# Minibinder variants against a transglutaminase-like cysteine peptidase

A phenylalanine on a loop, just ahead of a pair of prolines, marks this site on a transglutaminase-like cysteine peptidase from Hyphomicrobiales. Nearby strands add nonpolar, histidine and arginine side chains. All structures and binding effects described here come from calculation, not experiment.

Target sequence: MQKLVALFAIALIAAGCSQSTTPGSSMTTVGYAFAPPAANTFCARQPGLCSTAGKTAVMALTDERMNDLKQVNASVNRRISQRNDAVTASGSDNWRLPTTVGDCEDIAILKKSELRKRGWPASTLLLTVAHYRGAGHTVLTVRTDKGDLILDNLTGSVRNWKSTPYRYFARQSQFETGRWSRIGV

Starting binder sequence: QDAEAAGQSPEMRRFYRRFFRRMERWLRRHPELVESGASSLSAWLAFLDANPQYYDGDEDRFERLLR

Folding the sequences together gives this model.
Amino acid sequence: MQKLVALFAIALIAAGCSQSTTPGSSMTTVGYAFAPPAANTFCARQPGLCSTAGKTAVMALTDERMNDLKQVNASVNRRISQRNDAVTASGSDNWRLPTTVGDCEDIAILKKSELRKRGWPASTLLLTVAHYRGAGHTVLTVRTDKGDLILDNLTGSVRNWKSTPYRYFARQSQFETGRWSRIGV
Amino acid sequence: QDAEAAGQSPEMRRFYRRFFRRMERWLRRHPELVESGASSLSAWLAFLDANPQYYDGDEDRFERLLR
Repeated sequence: MQKLVALFAIALIAAGCSQSTTPGSSMTTVGYAFAPPAANTFCARQPGLCSTAGKTAVMALTDERMNDLKQVNASVNRRISQRNDAVTASGSDNWRLPTTVGDCEDIAILKKSELRKRGWPASTLLLTVAHYRGAGHTVLTVRTDKGDLILDNLTGSVRNWKSTPYRYFARQSQFETGRWSRIGV
Repeated sequence: QDAEAAGQSPEMRRFYRRFFRRMERWLRRHPELVESGASSLSAWLAFLDANPQYYDGDEDRFERLLR
């Protein structure tokens, strides 16, 4: 009866394999994407806010830095109406530009501006587009050593990207101002 | 530095003009998106989902679309 060796081998294999498959807390990218319709105009008008330049890959997420994220998210969400009416998209003629206050892009850009004023590196603050309930949605991805966190106009909660209900499409390319990266699953 | 907007090169401006003309033609065949009041971002995502040749991040494919 040779039960002994097989039992030990199975136990060791199972322990190792389960730990290596934990879903990552950070997005992966799988190449470039075309920029969203208004992104090129935004970058021309606001090159400083468009910037994703720098050397910092992730911000150290201290309690103070987490408070930055919570305060900025809550403050901007209170100040700006959550109207996604910039393009009622009633026809192809309306596709050029949202013209009203408080669309998802404007709210995400303002959050980036506020965090930059608090000393967050541009390279850690990435505008991001996703699918949500059959529509497009824009959020701010914040890269930290605790994972990629989402600042969102639809909630006051600051969540890891995997804990959100979105199907992510693309974000600004880190370090490469003006480029966009496709987000992998 | 290449910090100027990526869409300002003559090649990229030509590409985006052709890209948006193709998106507009596609949308005329999909009036349900227009009638539903889809935003510009929503329509752009729907077009890319239906036309993966424009969004796969392949630089060689991207350059071919400029021609």

That phenylalanine is target F34, initially surrounded by binder F15, F19, Y54 and F62. Binder helix 4 lays L41, W44, L45 and L48 across the strands bearing target V129, H131 and F169. Each round changes the current lead, meaning the best binder so far, and is judged against it.

## Round 1: Q8G

Q8G is predicted to be harmless, with no real gain, so the starting design remains the current lead. Neither glutamine nor glycine at this loop position touches the target steadily, which may explain the indifference. Binder S42 loses contact with target A135 at no evident cost.

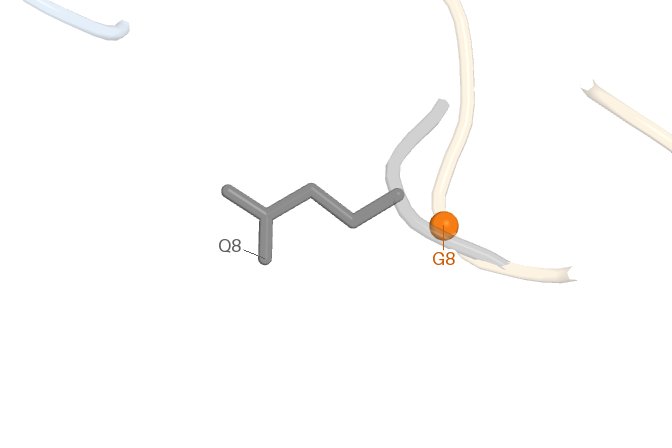
Q8G, with the old binder overlaid on the new pose, the old side chain gray and the new residue orange; target residues, blue in other close-ups, are too distant to draw. In every panel, a dashed line is a polar contact in that particular model; the text counts only contacts that most of the models share.

## Round 2: L27Y/D49Y

Together, L27Y/D49Y are predicted to be harmful. In the current lead, L27 on helix 2 rests against target W95, and D49 on helix 4 forms a salt bridge with target R167. The variant cannot be placed reliably. Losing the charge pair is a plausible cause, but the bulkier ring at position 27 could also contribute.

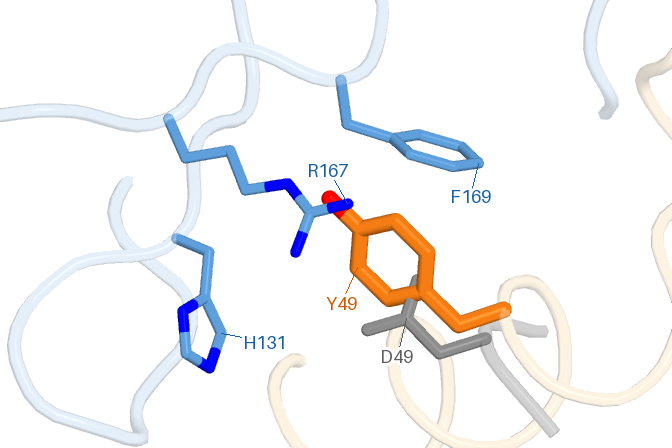
D49Y with target H131, R167 and F169.

## Round 3: W44F/Y55Q

W44F/Y55Q is predicted to be very helpful and becomes the current lead. On helix 4, the tryptophan spans target A35, P36, P37, V129 and F169, whereas the smaller phenylalanine concentrates on the loop from F34 to P37. Binder Q55, in a loop, keeps the tyrosine's contact with target F169 and hydrogen-bonds to R182 instead of leaning on it.

The binder shifts, and its L41 reaches target P36. A closer fit to the loop or a polar partner for the arginine could explain the gain, but neither change is tested alone.

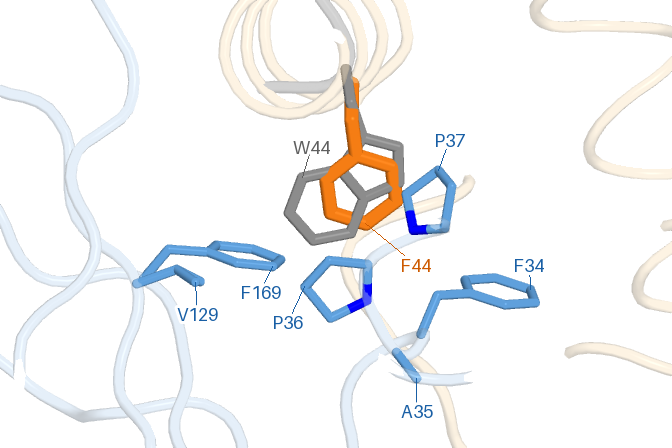
W44F with target F34 to P37, V129 and F169.

## Round 4: L41G/L48I

The prediction for L41G/L48I, both on helix 4, is harmful. Binder L41 nestles among target P36, V129, G136 and H137, while glycine only grazes E105 and G136. Isoleucine at 48 still meets target F169, so the missing side chain at 41 seems the likelier cause. Contacts also rearrange elsewhere, with binder D49 losing its salt bridge to target R167.

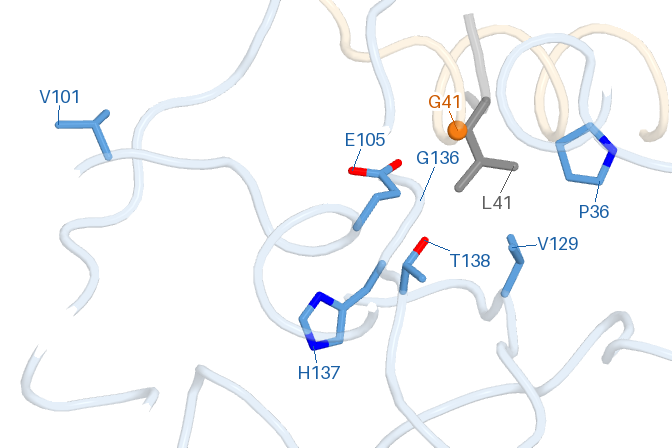
L41G with target residues including P36, E105, V129, G136 and H137.

## Round 5: F62L

On its own, F62L is predicted to be very harmful. Binder F62, on helix 5, lies against target F34, and with leucine no dependable binding arrangement emerges. This version of the binder may rely on the broad contact between aromatic rings.

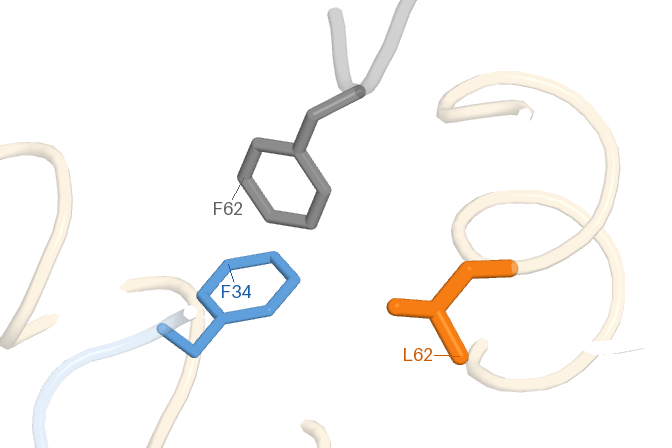
F62L beside target F34, with the variant overlaid on the earlier pose.

## Round 6: A6M/L48G

A harmful effect is predicted for A6M/L48G. Binder A6, on helix 1, only brushes target C43 and G178, and methionine finds no lasting partner. Glycine at 48 gives up most of the leucine's contact with target F169, and the binder shifts. Lost nonpolar surface and glycine's tendency to loosen helices are reasonable explanations, though A6M may share the blame.

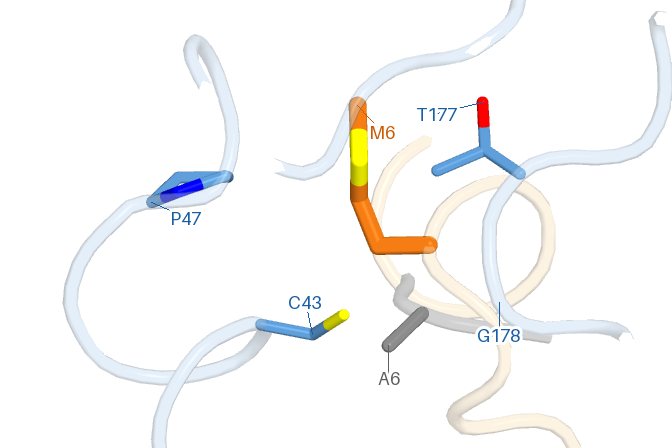
A6M with target C43, P47, T177 and G178.

## Round 7: Y16S/L41R

Y16S/L41R is predicted to be severely harmful. Binder Y16, on helix 2, covers target F34 and A35 and hydrogen-bonds to the A35 backbone, a reach serine probably lacks. Arginine puts a long, charged side chain where binder L41 meets target P36 and V129. Either change could explain why the variant has no reliable placement.

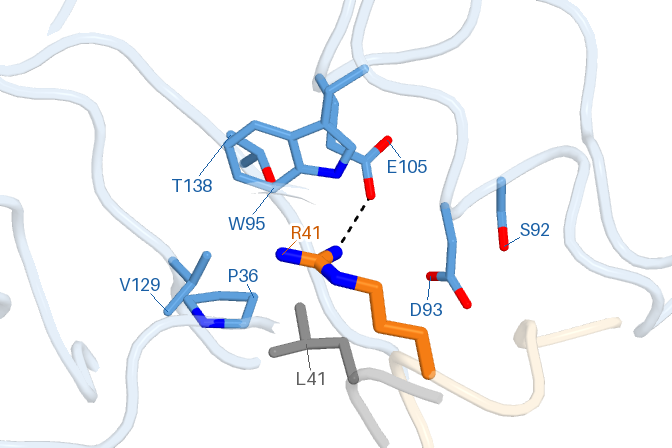
L41R with target residues including P36, D93, W95, E105 and V129.

## Round 8: Q8E/D58M

The loop changes Q8E/D58M are predicted to be harmful. Binder Q8 merely skims target N40, whereas glutamate forms a salt bridge with target R179. Position 58 trades a faint contact with target Y32 for one with F34, and the binder moves. These contacts do not explain the decline, but they show that an added salt bridge need not improve a design.

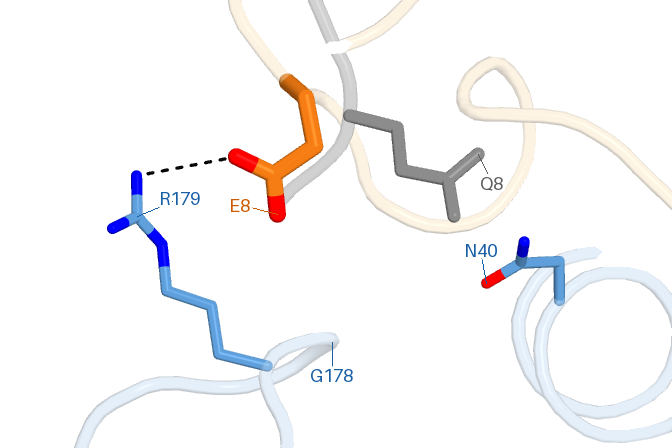
Q8E with target N40, G178 and R179.

## Round 9: Q8G/F62L

For Q8G/F62L, the predicted effect is very harmful. Binder Q8 has only a glancing contact with target N40 to lose, while F62 sits against target F34. The variant's position is uncertain. Since F62L alone does similar damage to the same lead, it is the probable cause.

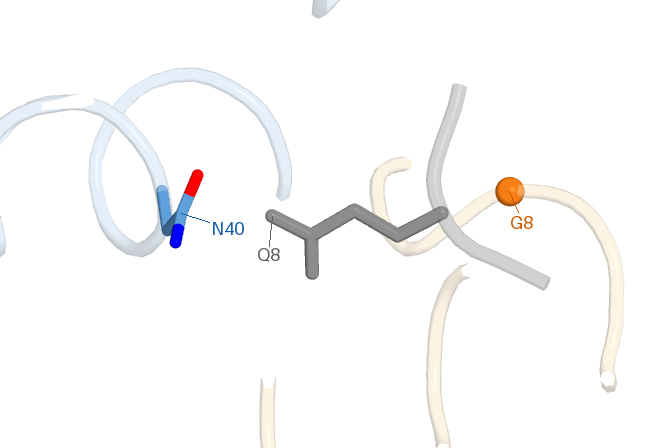
Q8G near target N40, with the variant overlaid on the earlier pose.

## Round 10: G57Y

G57Y is predicted to be helpful and is carried forward. This loop position keeps its backbone hydrogen bond to the backbone of target Y32, and the new ring lies along target Y32, A33 and F34. The added coverage probably accounts for the gain. As the binder shifts, its M12 meets target R179, and its E59 loses the salt bridge to that arginine.

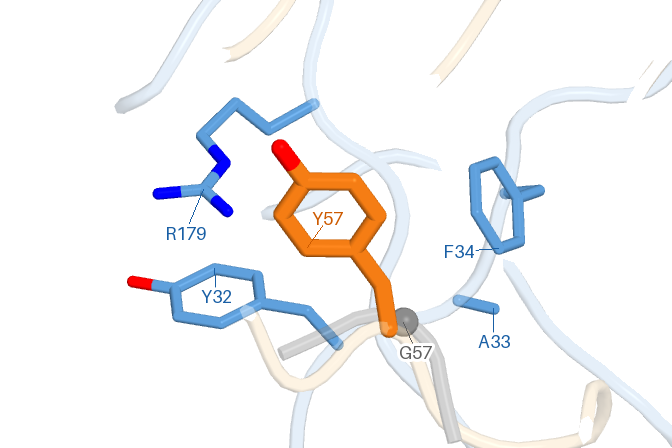
G57Y with target Y32, A33, F34 and R179.

## Round 11: S40D/Y57G

The pair S40D/Y57G is predicted to be harmful. Aspartate at 40, on helix 4, touches target P37 more fully than serine does, but glycine at 57 retains only the backbone bond to target Y32. Other losses include the salt bridge from binder D56 to target R182. Given round 10, removal of the tyrosine ring is the likelier cause.

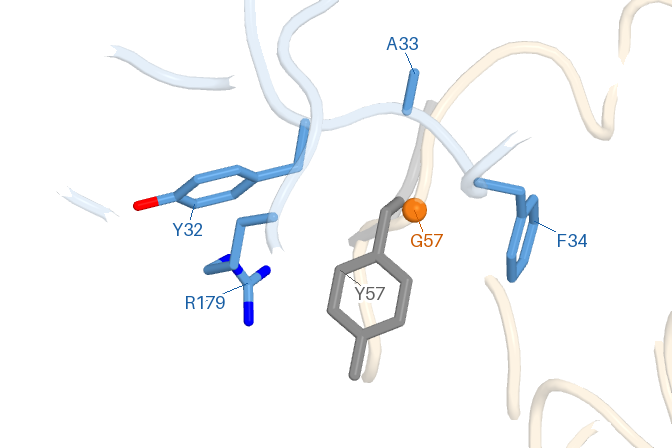
Y57G with target Y32, A33, F34 and R179.

## Round 12: S40D/F62L

A helpful effect is predicted for S40D/F62L, and both changes enter the current lead. Aspartate, like serine, hardly reaches target P37, and leucine takes over the phenylalanine's contact with target F34. The contacts do not explain the improvement. The contrast with rounds 5 and 9 suggests that binder D40, Y57 or both make the leucine acceptable.

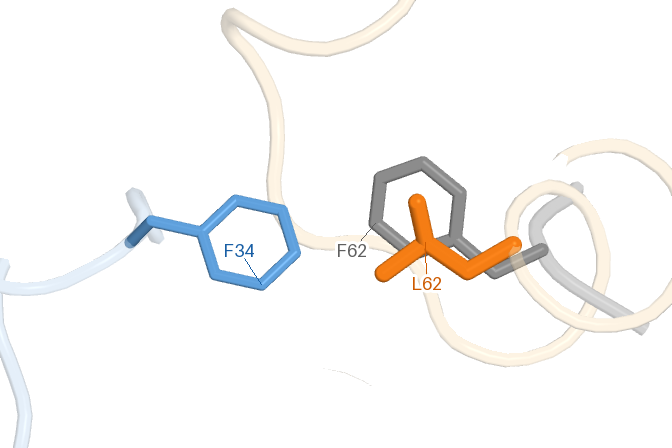
F62L beside target F34.

## Round 13: D40E/F44L

D40E/F44L is predicted to be strongly harmful. Binder F44 contacts target F34 to P37 and F169, whereas leucine only grazes the prolines. Glutamate at 40, longer than the aspartate beside target P37, brings its negative charge near target D93. Binder Y57 also loses its backbone bond to target Y32. Poorer packing and charge repulsion may both contribute.

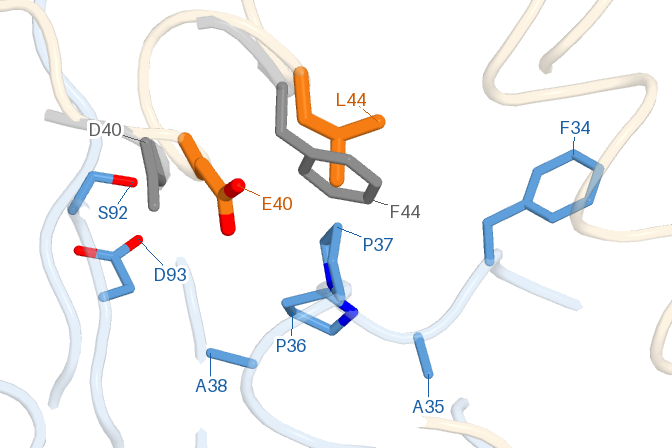
D40E/F44L with target F34 to A38, S92 and D93.

## Round 14: A43L/Y57G

In combination, A43L/Y57G are predicted to be harmless but no better, and the current lead stands. Neither residue at position 43, on helix 4, holds a target contact. Glycine at 57 loses the ring's packing and keeps the bond to target Y32. New hydrogen bonds from binder D2 to the target backbone at A38 and N40 may compensate. Binder L62 evidently does not always need Y57.

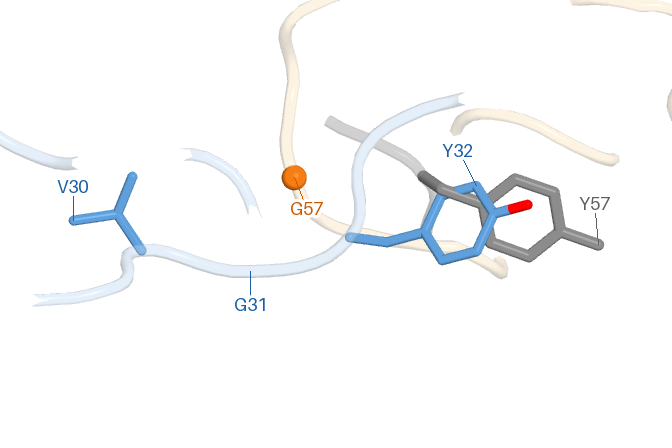
Y57G with target V30, G31 and Y32, the old binder overlaid on the new pose.

## Round 15: F20Q/Y57G

The predicted effect of F20Q/Y57G is very harmful. The changes remove the helix 2 ring that rests on target P37 and the loop ring that covers target Y32 to F34, and no trustworthy pose results. Losing cover at both ends of this target loop may be more than the interface can absorb.

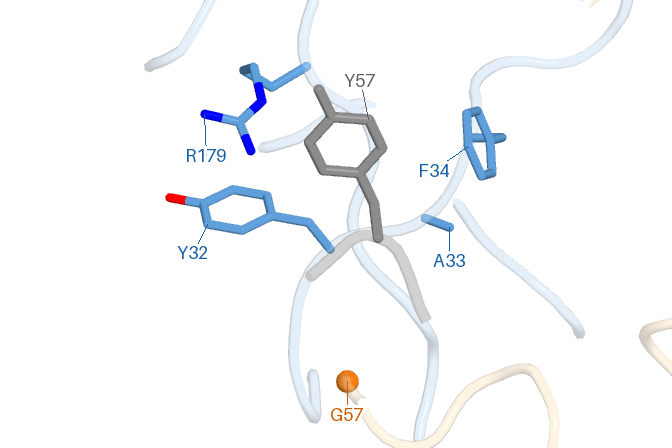
Y57G with target Y32, A33, F34 and R179, the variant overlaid on the earlier pose.

## Round 16: F15I/F20Q

F15I/F20Q, both on helix 2, is predicted to be harmless, ranking about level, and is not kept. Glutamine at 20 loses the contact with target P37, while isoleucine at 15 settles against target F34, which the phenylalanine only brushed. That contact, or the retained binder Y57, may explain why F20Q is tolerated here.

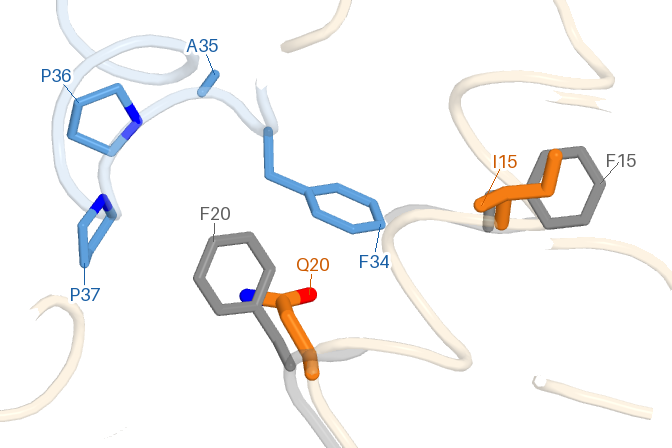
F15I/F20Q with target F34, A35, P36 and P37.

## What this target wants from a binder

The best design comes from round 12 and carries S40D/W44F/Y55Q/G57Y/F62L. It is predicted to be far better than the start, with a confidently modelled interface.

Final binder sequence: QDAEAAGQSPEMRRFYRRFFRRMERWLRRHPELVESGASDLSAFLAFLDANPQYQDYDEDRLERLLR

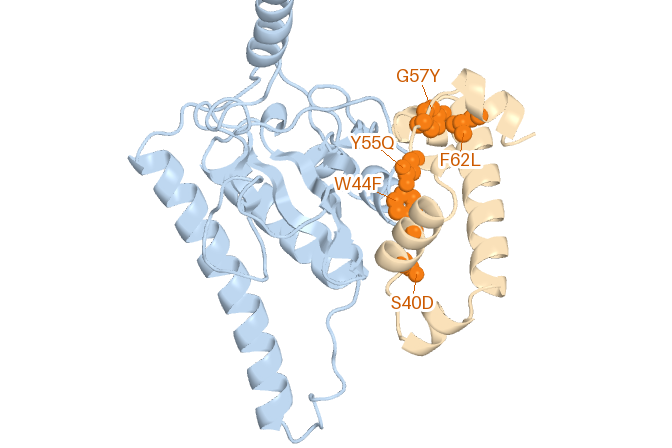
The final complex, with the target pale blue, the binder pale orange and side chains that differ from the start as orange spheres.

The predictions favor broad, largely nonpolar coverage of the target loop from Y32 to P37. Binder position 44 is central, and designs with phenylalanine there outrank those with tryptophan or leucine, although each comparison includes a second change. Binder Y16 and Y57 combine ring packing with hydrogen bonds to the target backbone, while F19 and position 62 flank target F34. Whether leucine suffices at 62, or a ring can be spared at 20 or 57, depends on the rest of the binder.

Over the strands, the favored design keeps leucines at 41, 45 and 48, places Q55 against target F169, and pairs D49 and D56 with target R167 and R182.

Mostly on the evidence of paired changes, the predictions argue against glycine or arginine at binder position 41, glycine at 48, serine at 16, tyrosine at 49, a glutamate at 40 that approaches target D93, and removing the rings at 20 and 57 together.